Designing a nanobody against the histidine utilization repressor

The target is the histidine utilization repressor from Enterobacteriaceae.

Target sequence, possibly one domain of the protein: MYSSRSRSAPAPFYETVKQDICKKIADGVWQPHDRIPSEAELVAQYGFSRMTINRALRELTDEGWLVRLQGVGTFVAEPKRPVRAV

Starting nanobody, numbered sequentially along the chain, as is the target: QVQLQESGGGLVQPGGSLRLSCAASGRISSDYYMSWFRQAPGKEREFVAVALGSGGRTFYADSVQGRFTVSRDDAKNTVYLQMNSLKPEDTAVYYCAIFVLTSRGEYDQYWGQGTQVTVSS

Predicted structure:
Amino acid sequence: MYSSRSRSAPAPFYETVKQDICKKIADGVWQPHDRIPSEAELVAQYGFSRMTINRALRELTDEGWLVRLQGVGTFVAEPKRPVRAV
Amino acid sequence: QVQLQESGGGLVQPGGSLRLSCAASGRISSDYYMSWFRQAPGKEREFVAVALGSGGRTFYADSVQGRFTVSRDDAKNTVYLQMNSLKPEDTAVYYCAIFVLTSRGEYDQYWGQGTQVTVSS
Repeated sequence: MYSSRSRSAPAPFYETVKQDICKKIADGVWQPHDRIPSEAELVAQYGFSRMTINRALRELTDEGWLVRLQGVGTFVAEPKRPVRAV
Repeated sequence: QVQLQESGGGLVQPGGSLRLSCAASGRISSDYYMSWFRQAPGKEREFVAVALGSGGRTFYADSVQGRFTVSRDDAKNTVYLQMNSLKPEDTAVYYCAIFVLTSRGEYDQYWGQGTQVTVSS
């Protein structure tokens, strides 16, 4: 009893999380300085592992989309002034 | 270096109000966040409130939502915490913290020395 349904290959789970967050920011659903859900809340919402969610959040933070304030929360970054190349 | 000086703590009866101030001095980039934390005897330090950048956005711990108000005076590099409807469980040392953007694009954290708030009948 094999159901054969054609599906495109899914994006890696961490990439799916990143794309969803970036879309909410780009669409204005989340504005600069808005708090995004915690790591634990995102794990519950997506059903992905903590490591997957953590990777997505870390990459978005490194890319300048998010600001992580230890002991406070994770927030949408304010658009930064361009860093001058030296 | 960034230095923080808290003031405004004291003894107050339940239901009373206090206003805490925290002045930051030293070299501060224009991209910073100021926040309040507190530590009750025998407990870990916990987040209270943060004043987020431009636009006047704020975020509060659930335990103080609706009773405390955080605000900033950017001209003075000062953050305030207005504490209303105080309860005995609000008794703690209140710490100011500032998160300052570094040249590496990360936020460094600086702490004040704390100010005691005691709510007791």

All structures and binding outcomes here are computed predictions, not laboratory measurements.

The first candidate is L52T+F59K+F99I. In the binder's CDR2 loop, Leu52 rests against target His33 and Phe75, and Phe59 against target Arg35 and Phe75. In CDR3, Phe99 covers target Leu69 and Val72. Predicted binding is weaker, so the starting sequence remains the working design. No reliable bound arrangement emerges. Less hydrophobic surface and a lysine near the positive Arg35 are plausible costs, but their effects cannot be separated.

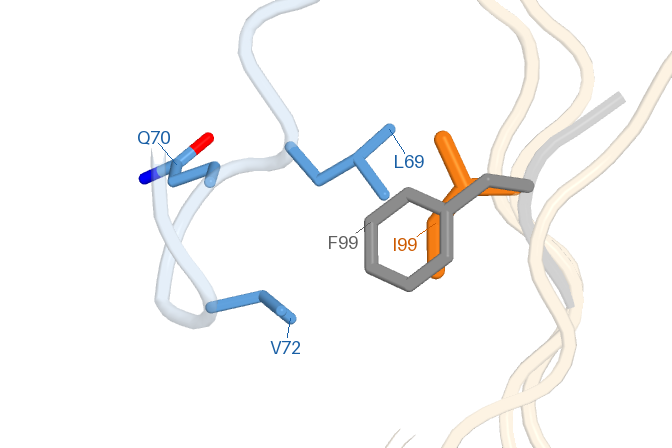
F99I is overlaid on the earlier pose beside target Leu69, Gln70 and Val72, with the old side chain gray, the new one orange and target residues blue. Each close-up shows one of several predicted models, with close polar atoms joined by dashes; the text goes by what most predictions agree on, which may be fewer bonds.

F99R+Y107T replaces two CDR3 rings: Phe99, on target Leu69 and Val72, and Tyr107, on target Val67. The pair is expected to hurt binding and is dropped. The nanobody's placement becomes uncertain, though a charged arginine and a short threonine may together make a poor cover for these nonpolar strand residues.

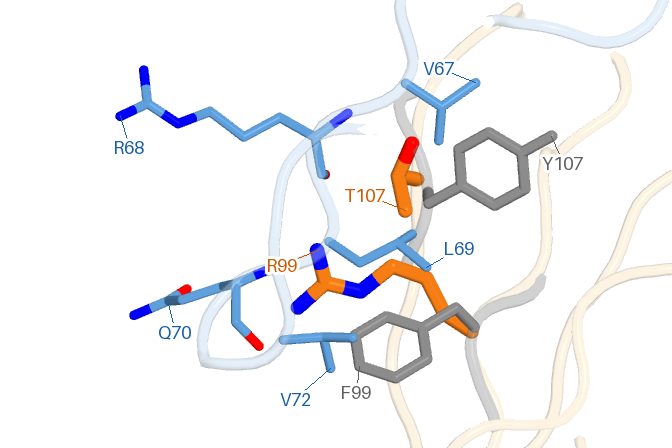
F99R+Y107T is superimposed on the earlier pose near target Val67, Arg68, Leu69, Gln70 and Val72.

In Y33G+S54N+Y107H, the binder's CDR1 residue Tyr33 starts against target His33 and Leu69, Ser54 has no stable partner, and Tyr107 meets target Val67. Binding is predicted to weaken, and the working design stands. The new contacts cannot be read with confidence. Glycine removes a whole side chain and histidine offers a smaller, more polar ring, so lost packing is a reasonable guess.

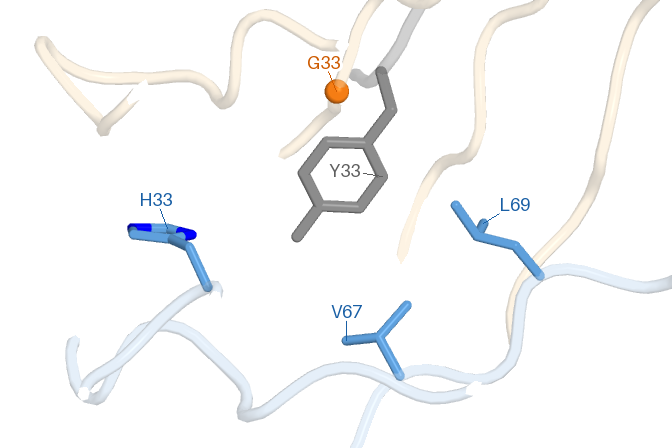
Y33G is shown with target His33, Val67 and Leu69.

Y33F+G53H takes the hydroxyl off binder Tyr33, beside target His33 and Leu69, and adds a ring at binder Gly53, which only grazes His33. This candidate has weaker predicted binding and is set aside. It yields no trustworthy complex, leaving open whether the hydroxyl matters or the histidine crowds CDR2.

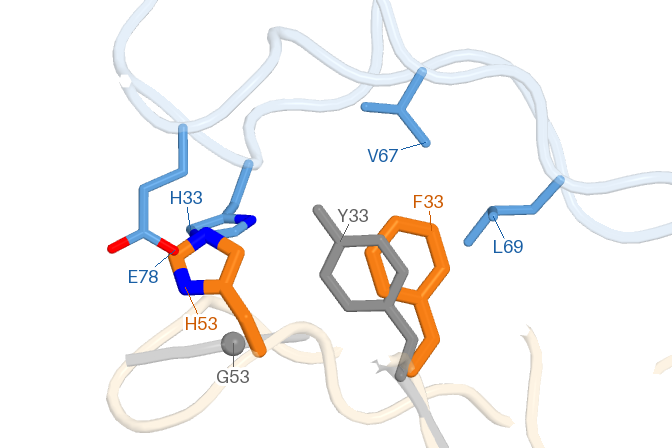
Y33F+G53H is laid onto the earlier pose with target His33, Val67, Leu69 and Glu78.

G55D+L101R introduces two charges. Binder Gly55 in CDR2 has no lasting contact, while Leu101 in CDR3 brushes target Lys80. Predicted binding is stronger, and this becomes the working design. The new Asp55 lightly touches target His33, and Arg101 just reaches target Gly64. The nanobody also shifts, with its Tyr33 trading target His33 for Val67. Since the new side chains touch so little, the benefit may come from this repositioning.

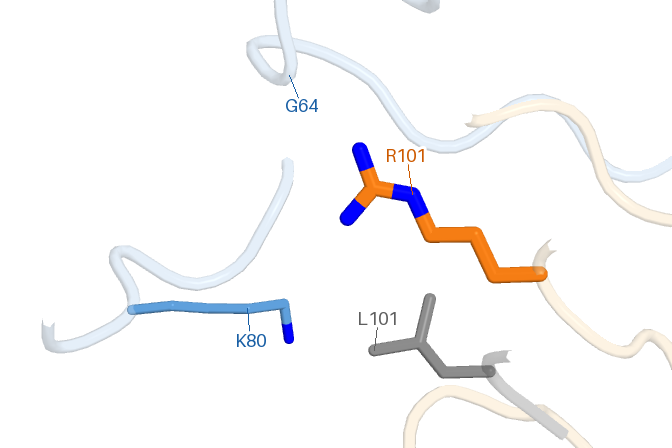
L101R appears alongside target Gly64 and Lys80.

Y33F+Y107F removes the hydroxyls from two binder tyrosines, both now lying on target Val67 and Leu69. The change is expected to hurt badly and is not kept. Although both rings survive, the nanobody has no convincing placement. The hydroxyls may help orient the rings or suit a partly exposed edge, but the nonpolar contacts alone do not explain the loss.

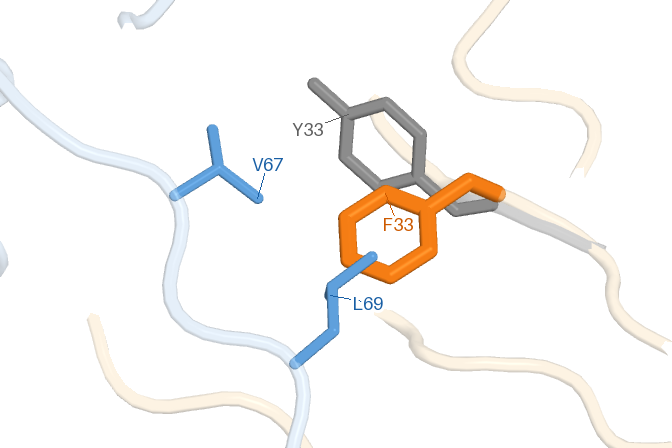
Y33F is overlaid on the earlier pose next to target Val67 and Leu69.

D31E+L52R lengthens binder Asp31, a CDR1 residue that skims target Lys80. It also replaces Leu52, which sits against target His33 and Phe75 and has a backbone hydrogen bond with that histidine. The prediction is for weaker binding, so neither edit stays. The bound geometry is unclear, but a long, charged arginine may fit poorly where leucine lay beside the target's rings.

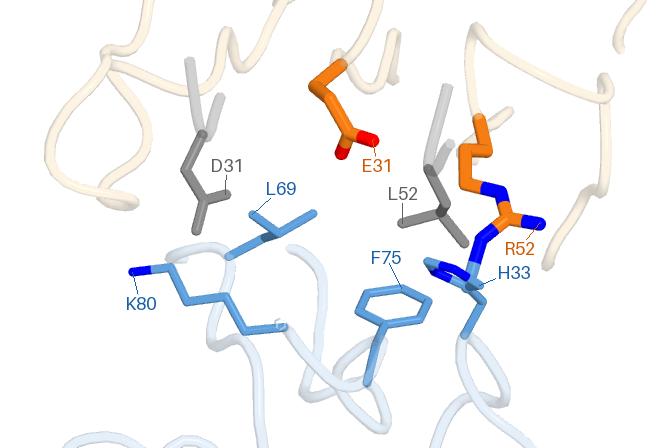
D31E+L52R is drawn with target His33, Leu69, Phe75 and Lys80.

Next comes R57W+V100I+D108N. Binder Arg57 in CDR2 forms a salt bridge with target Asp34, hydrogen bonds to the backbone of target Pro32 and His33, and leans on His33. Binder Val100 and Asp108 have no steady partners. Together the edits are expected to help, and all are carried forward. Trp57 gives up the polar bonds and lies against target His33 and Phe75, while Ile100 and Asn108 remain uninvolved. Burying a broad ring may be worth more than the lost bonds, which compete with water, though the other edits could contribute through CDR3 shape or charge. The gain comes despite binder Asp55 now approaching the similarly negative target Glu78.

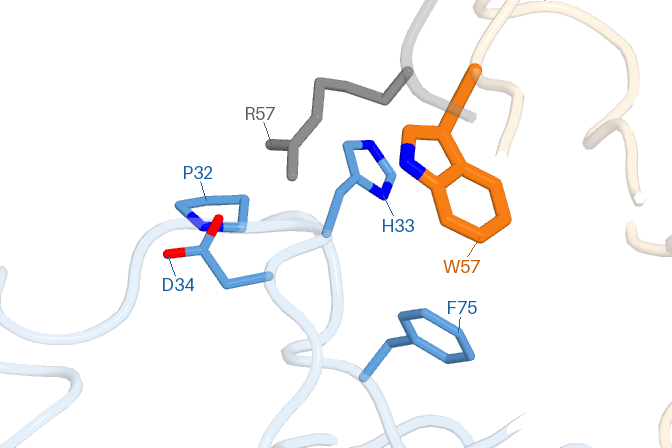
R57W is shown among target Pro32, His33, Asp34 and Phe75.

W57Y+T58A+F99N changes binder Trp57, on target His33 and Phe75, its noncontacting neighbor Thr58, and Phe99, on target Leu69 and Val72. Predicted binding is about the same, and the working design is retained. Tyr57 keeps only target His33, Asn99 keeps only target Leu69, and Ala58 finds no partner. Evidently a smaller ring can serve at 57, and position 99 need not be aromatic, at least in this combination.

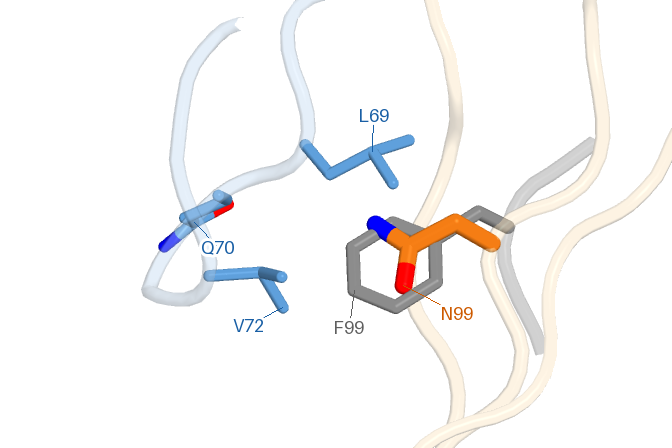
F99N is seen beside target Leu69, Gln70 and Val72.

Y32N+R104Q+E106S alters binder Tyr32 in CDR1 and Glu106 in CDR3, neither in regular contact, along with Arg104, which grazes target Asp62. The candidate is predicted to bind more strongly and takes over as the working design. Gln104 still only grazes Asp62, and Asn32 and Ser106 gain no partners, but binder Asp55 now settles against target His33. These small differences offer no clear explanation, and an indirect effect on the loops is possible.

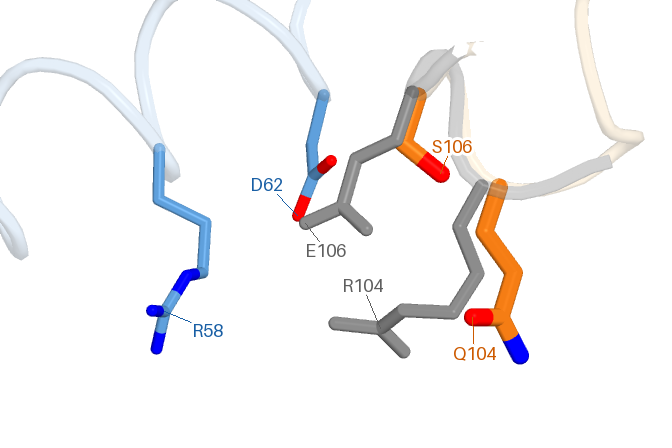
R104Q+E106S is displayed with target Arg58 and Asp62.

In F59M+F99L+G105L, binder Phe59 starts across target Arg35, Val72 and Phe75, Phe99 lies on target Leu69 and Val72, and Gly105 just reaches target Thr61. Predicted binding is much weaker, and the edits are discarded. There is no dependable complex to inspect. Flexible methionine may be a poor substitute for a flat ring, or leucine at 105 may prevent a backbone shape that glycine allows.

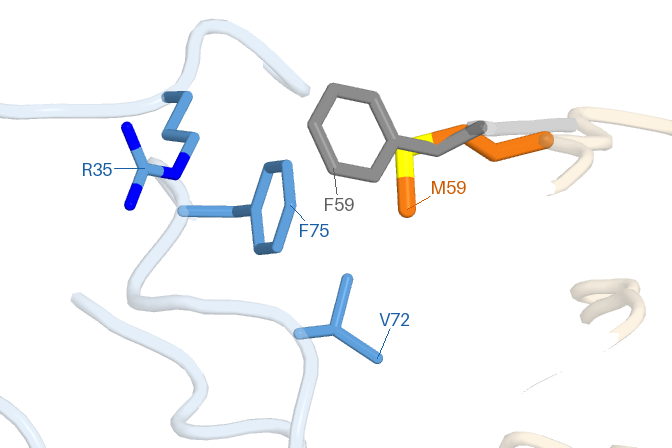
F59M is pictured against target Arg35, Val72 and Phe75.

W57H+G105Y+S106R shrinks binder Trp57, on target His33 and Phe75, while enlarging Gly105, at the edge of target Thr61, and the noncontacting Ser106. This is expected to hurt greatly, so the working design holds. The nanobody moves: Tyr105 meets target Asp62, Glu63 and Gly64, Arg106 forms a salt bridge with Asp62, and binder Val50 and Leu52 pick up target Val72 and Phe75, respectively. His57 retains only target His33, against which binder Asp55 no longer packs. New contacts need not mean a better fit, and here a bulkier CDR3 may force a less favorable seating.

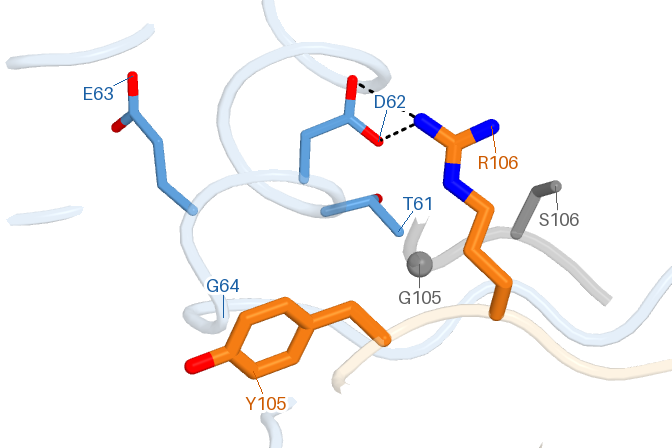
G105Y+S106R is shown near target Thr61, Asp62, Glu63 and Gly64.

Y33W+D55E enlarges binder Tyr33, on target Val67 and Leu69, and extends Asp55, which touches and hydrogen bonds to target His33 near Glu78. Far weaker binding is predicted, and both edits are left behind. The nanobody's position is unresolved. Each edit preserves chemical class, which suggests a problem of shape: tryptophan may be too wide, or glutamate too long for the hydrogen bond.

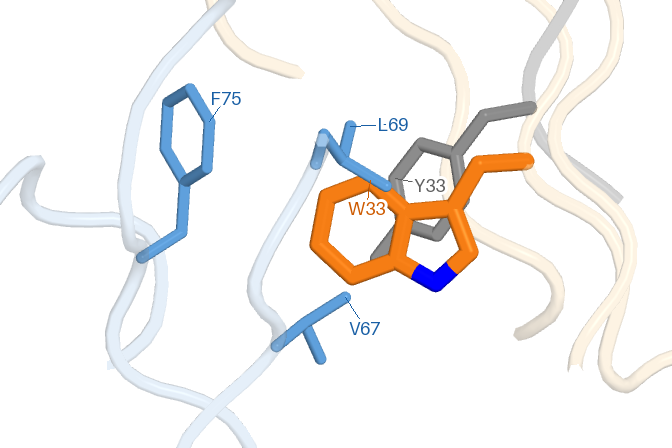
Y33W appears with target Val67, Leu69 and Phe75.

F99L+R101Q+G105L lies entirely within CDR3, where Phe99 covers target Leu69 and Val72, Arg101 now lacks a steady contact, and Gly105 brushes target Thr61. Predicted binding weakens sharply, and the candidate is dropped. No credible binding mode appears. It shares both leucines with F59M+F99L+G105L, and since position 99 tolerates asparagine in another candidate, suspicion leans toward losing Gly105. A poor fit for leucine at 99 remains possible.

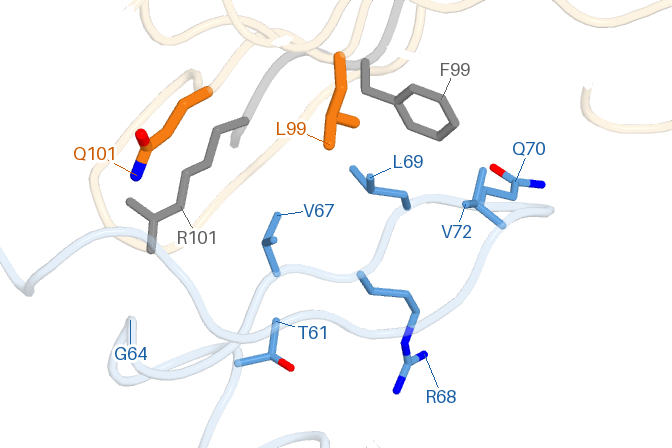
F99L+R101Q is drawn with target Thr61, Gly64, Val67, Arg68, Leu69, Gln70 and Val72.

D31W+Y33S adds a ring at binder Asp31, now without a stable partner, and removes the ring of Tyr33 from target Val67 and Leu69. The pair is expected to hurt severely and is not adopted. The complex is too uncertain to assign contacts, but serine probably leaves the nonpolar patch uncovered, with the nearby tryptophan unable to compensate.

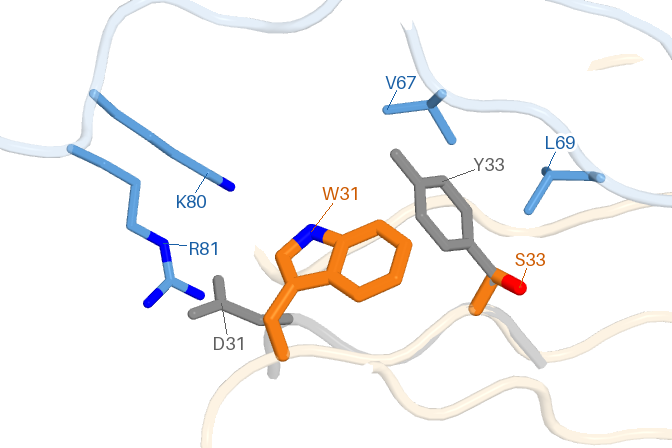
D31W+Y33S is superimposed on the earlier pose with target Val67, Leu69, Lys80 and Arg81.

L52Y+W57Y+S106E changes binder Leu52, now only skimming target His33, Trp57, on target His33 and Phe75, and the noncontacting Ser106. Binding is predicted to be much weaker, leaving the working design in place. Both new tyrosines lie on target His33, and Glu106 has no partner. Binder Tyr33 gains a hydrogen bond to His33 and Val50 meets target Val72, while Asp55 loses its hold on His33 and its closeness to target Glu78. Because Tyr57 is tolerated elsewhere and Glu106 belongs to earlier working designs, crowding by Tyr52 is a plausible but unproven cause.

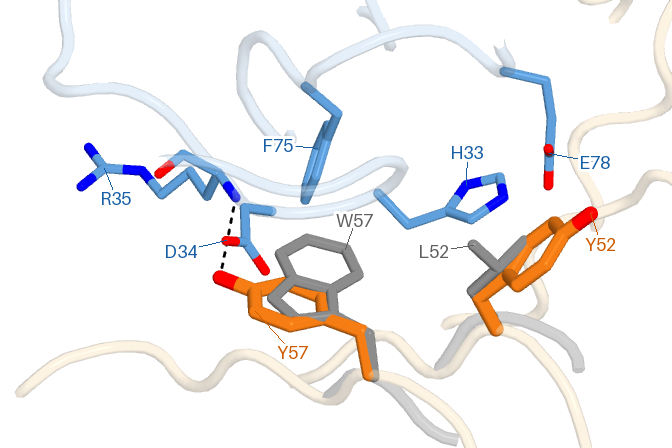
L52Y+W57Y is shown with target His33, Asp34, Arg35, Phe75 and Glu78, with the old binder laid onto the new pose.

T102V+S103G removes the hydroxyl groups from two CDR3 residues, neither in steady contact with the target. The pair is expected to help and joins the working design. Val102 and Gly103 make no lasting contacts either, but binder Gln104 now rests on target Asp62 and Gly64, and the backbone of Gly105 hydrogen bonds to that of target Thr61. Binder Asp55 loses its packing against target His33 but keeps the hydrogen bond. Glycine's flexibility, perhaps aided by the valine, may let the loop settle closer.

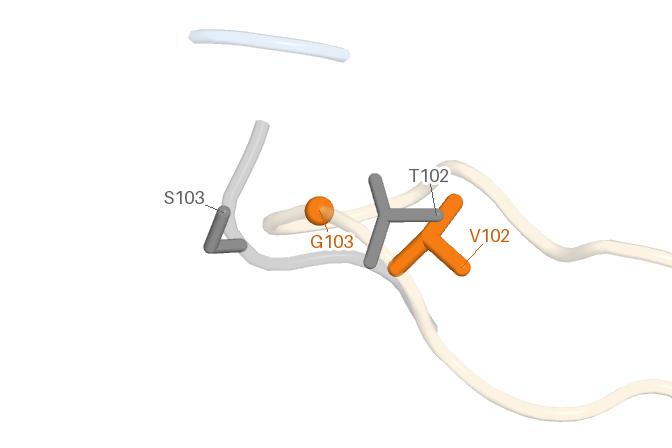
T102V+S103G is shown with no target residue near enough to draw.

L52T+W57Q puts smaller, polar side chains at binder Leu52, in light contact with target His33, and Trp57, on target His33 and Phe75. Predicted binding is far weaker, and the edits are rejected. Thr52 meets His33, and Gln57 hydrogen bonds to target Asp34. The nanobody shifts, so its Tyr33 leaves target Val67 for Phe75 and His33, hydrogen bonding to the latter. Binder Asp55 loses its own bond to His33 and moves away from target Glu78. The new contacts apparently cannot replace the hydrophobic support in CDR2.

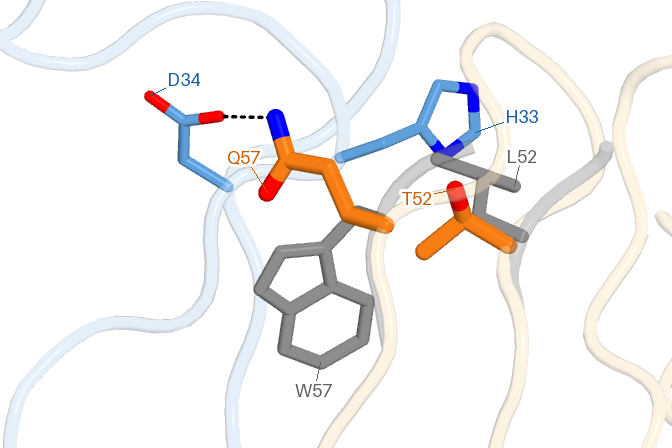
L52T+W57Q appears beside target His33 and Asp34, with the old binder overlaid on the new pose.

The best design overall carries G55D+L101R, R57W+V100I+D108N, Y32N+R104Q+E106S and T102V+S103G. Its predicted binding is much stronger than that of the starting nanobody, although confidence in the modelled interface is only moderate.

Final sequence: QVQLQESGGGLVQPGGSLRLSCAASGRISSDNYMSWFRQAPGKEREFVAVALGSDGWTFYADSVQGRFTVSRDDAKNTVYLQMNSLKPEDTAVYYCAIFIRVGQGSYNQYWGQGTQVTVSS

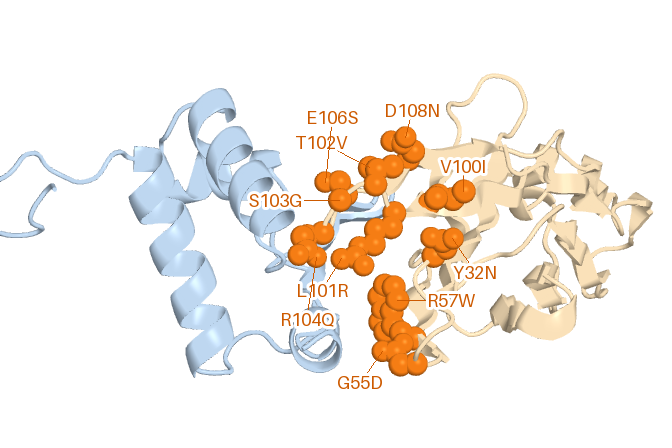
The whole final complex shows the target in pale blue and the binder in pale orange, with side chains that differ from the start as orange spheres.

The predictions favor a binder that spreads aromatic side chains over the target's nonpolar strands. Binder Tyr33 and Tyr107 cover target Val67 and Leu69, Phe59 spans target Arg35, Val72 and Phe75, and Trp57 lies on target His33 and Phe75. Framework Phe37 and Phe47 meet target Gly71 and Val72, though neither is tested by an edit. Binder Phe99 adds cover on target Leu69 and Val72, yet asparagine there and tyrosine at 57 are tolerated in one combination.

Around this core, the favored design makes close polar contacts. Binder Asp55 hydrogen bonds to target His33, Gln109 bonds to the backbone of target Gln70, and Gln104 rests on target Asp62 and Gly64. The backbone of binder Gly105 pairs with those of target Thr61 and Arg68, in a loop that seems to benefit from flexibility.

Because every candidate combines edits, lessons about single positions remain inferences. Within that limit, the predictions favor keeping tyrosine at binder positions 33 and 107, leucine at 52, a large ring at 57 and phenylalanine at 59. They argue against adding bulk at 105 and against stripping rings from the core in exchange for new polar contacts.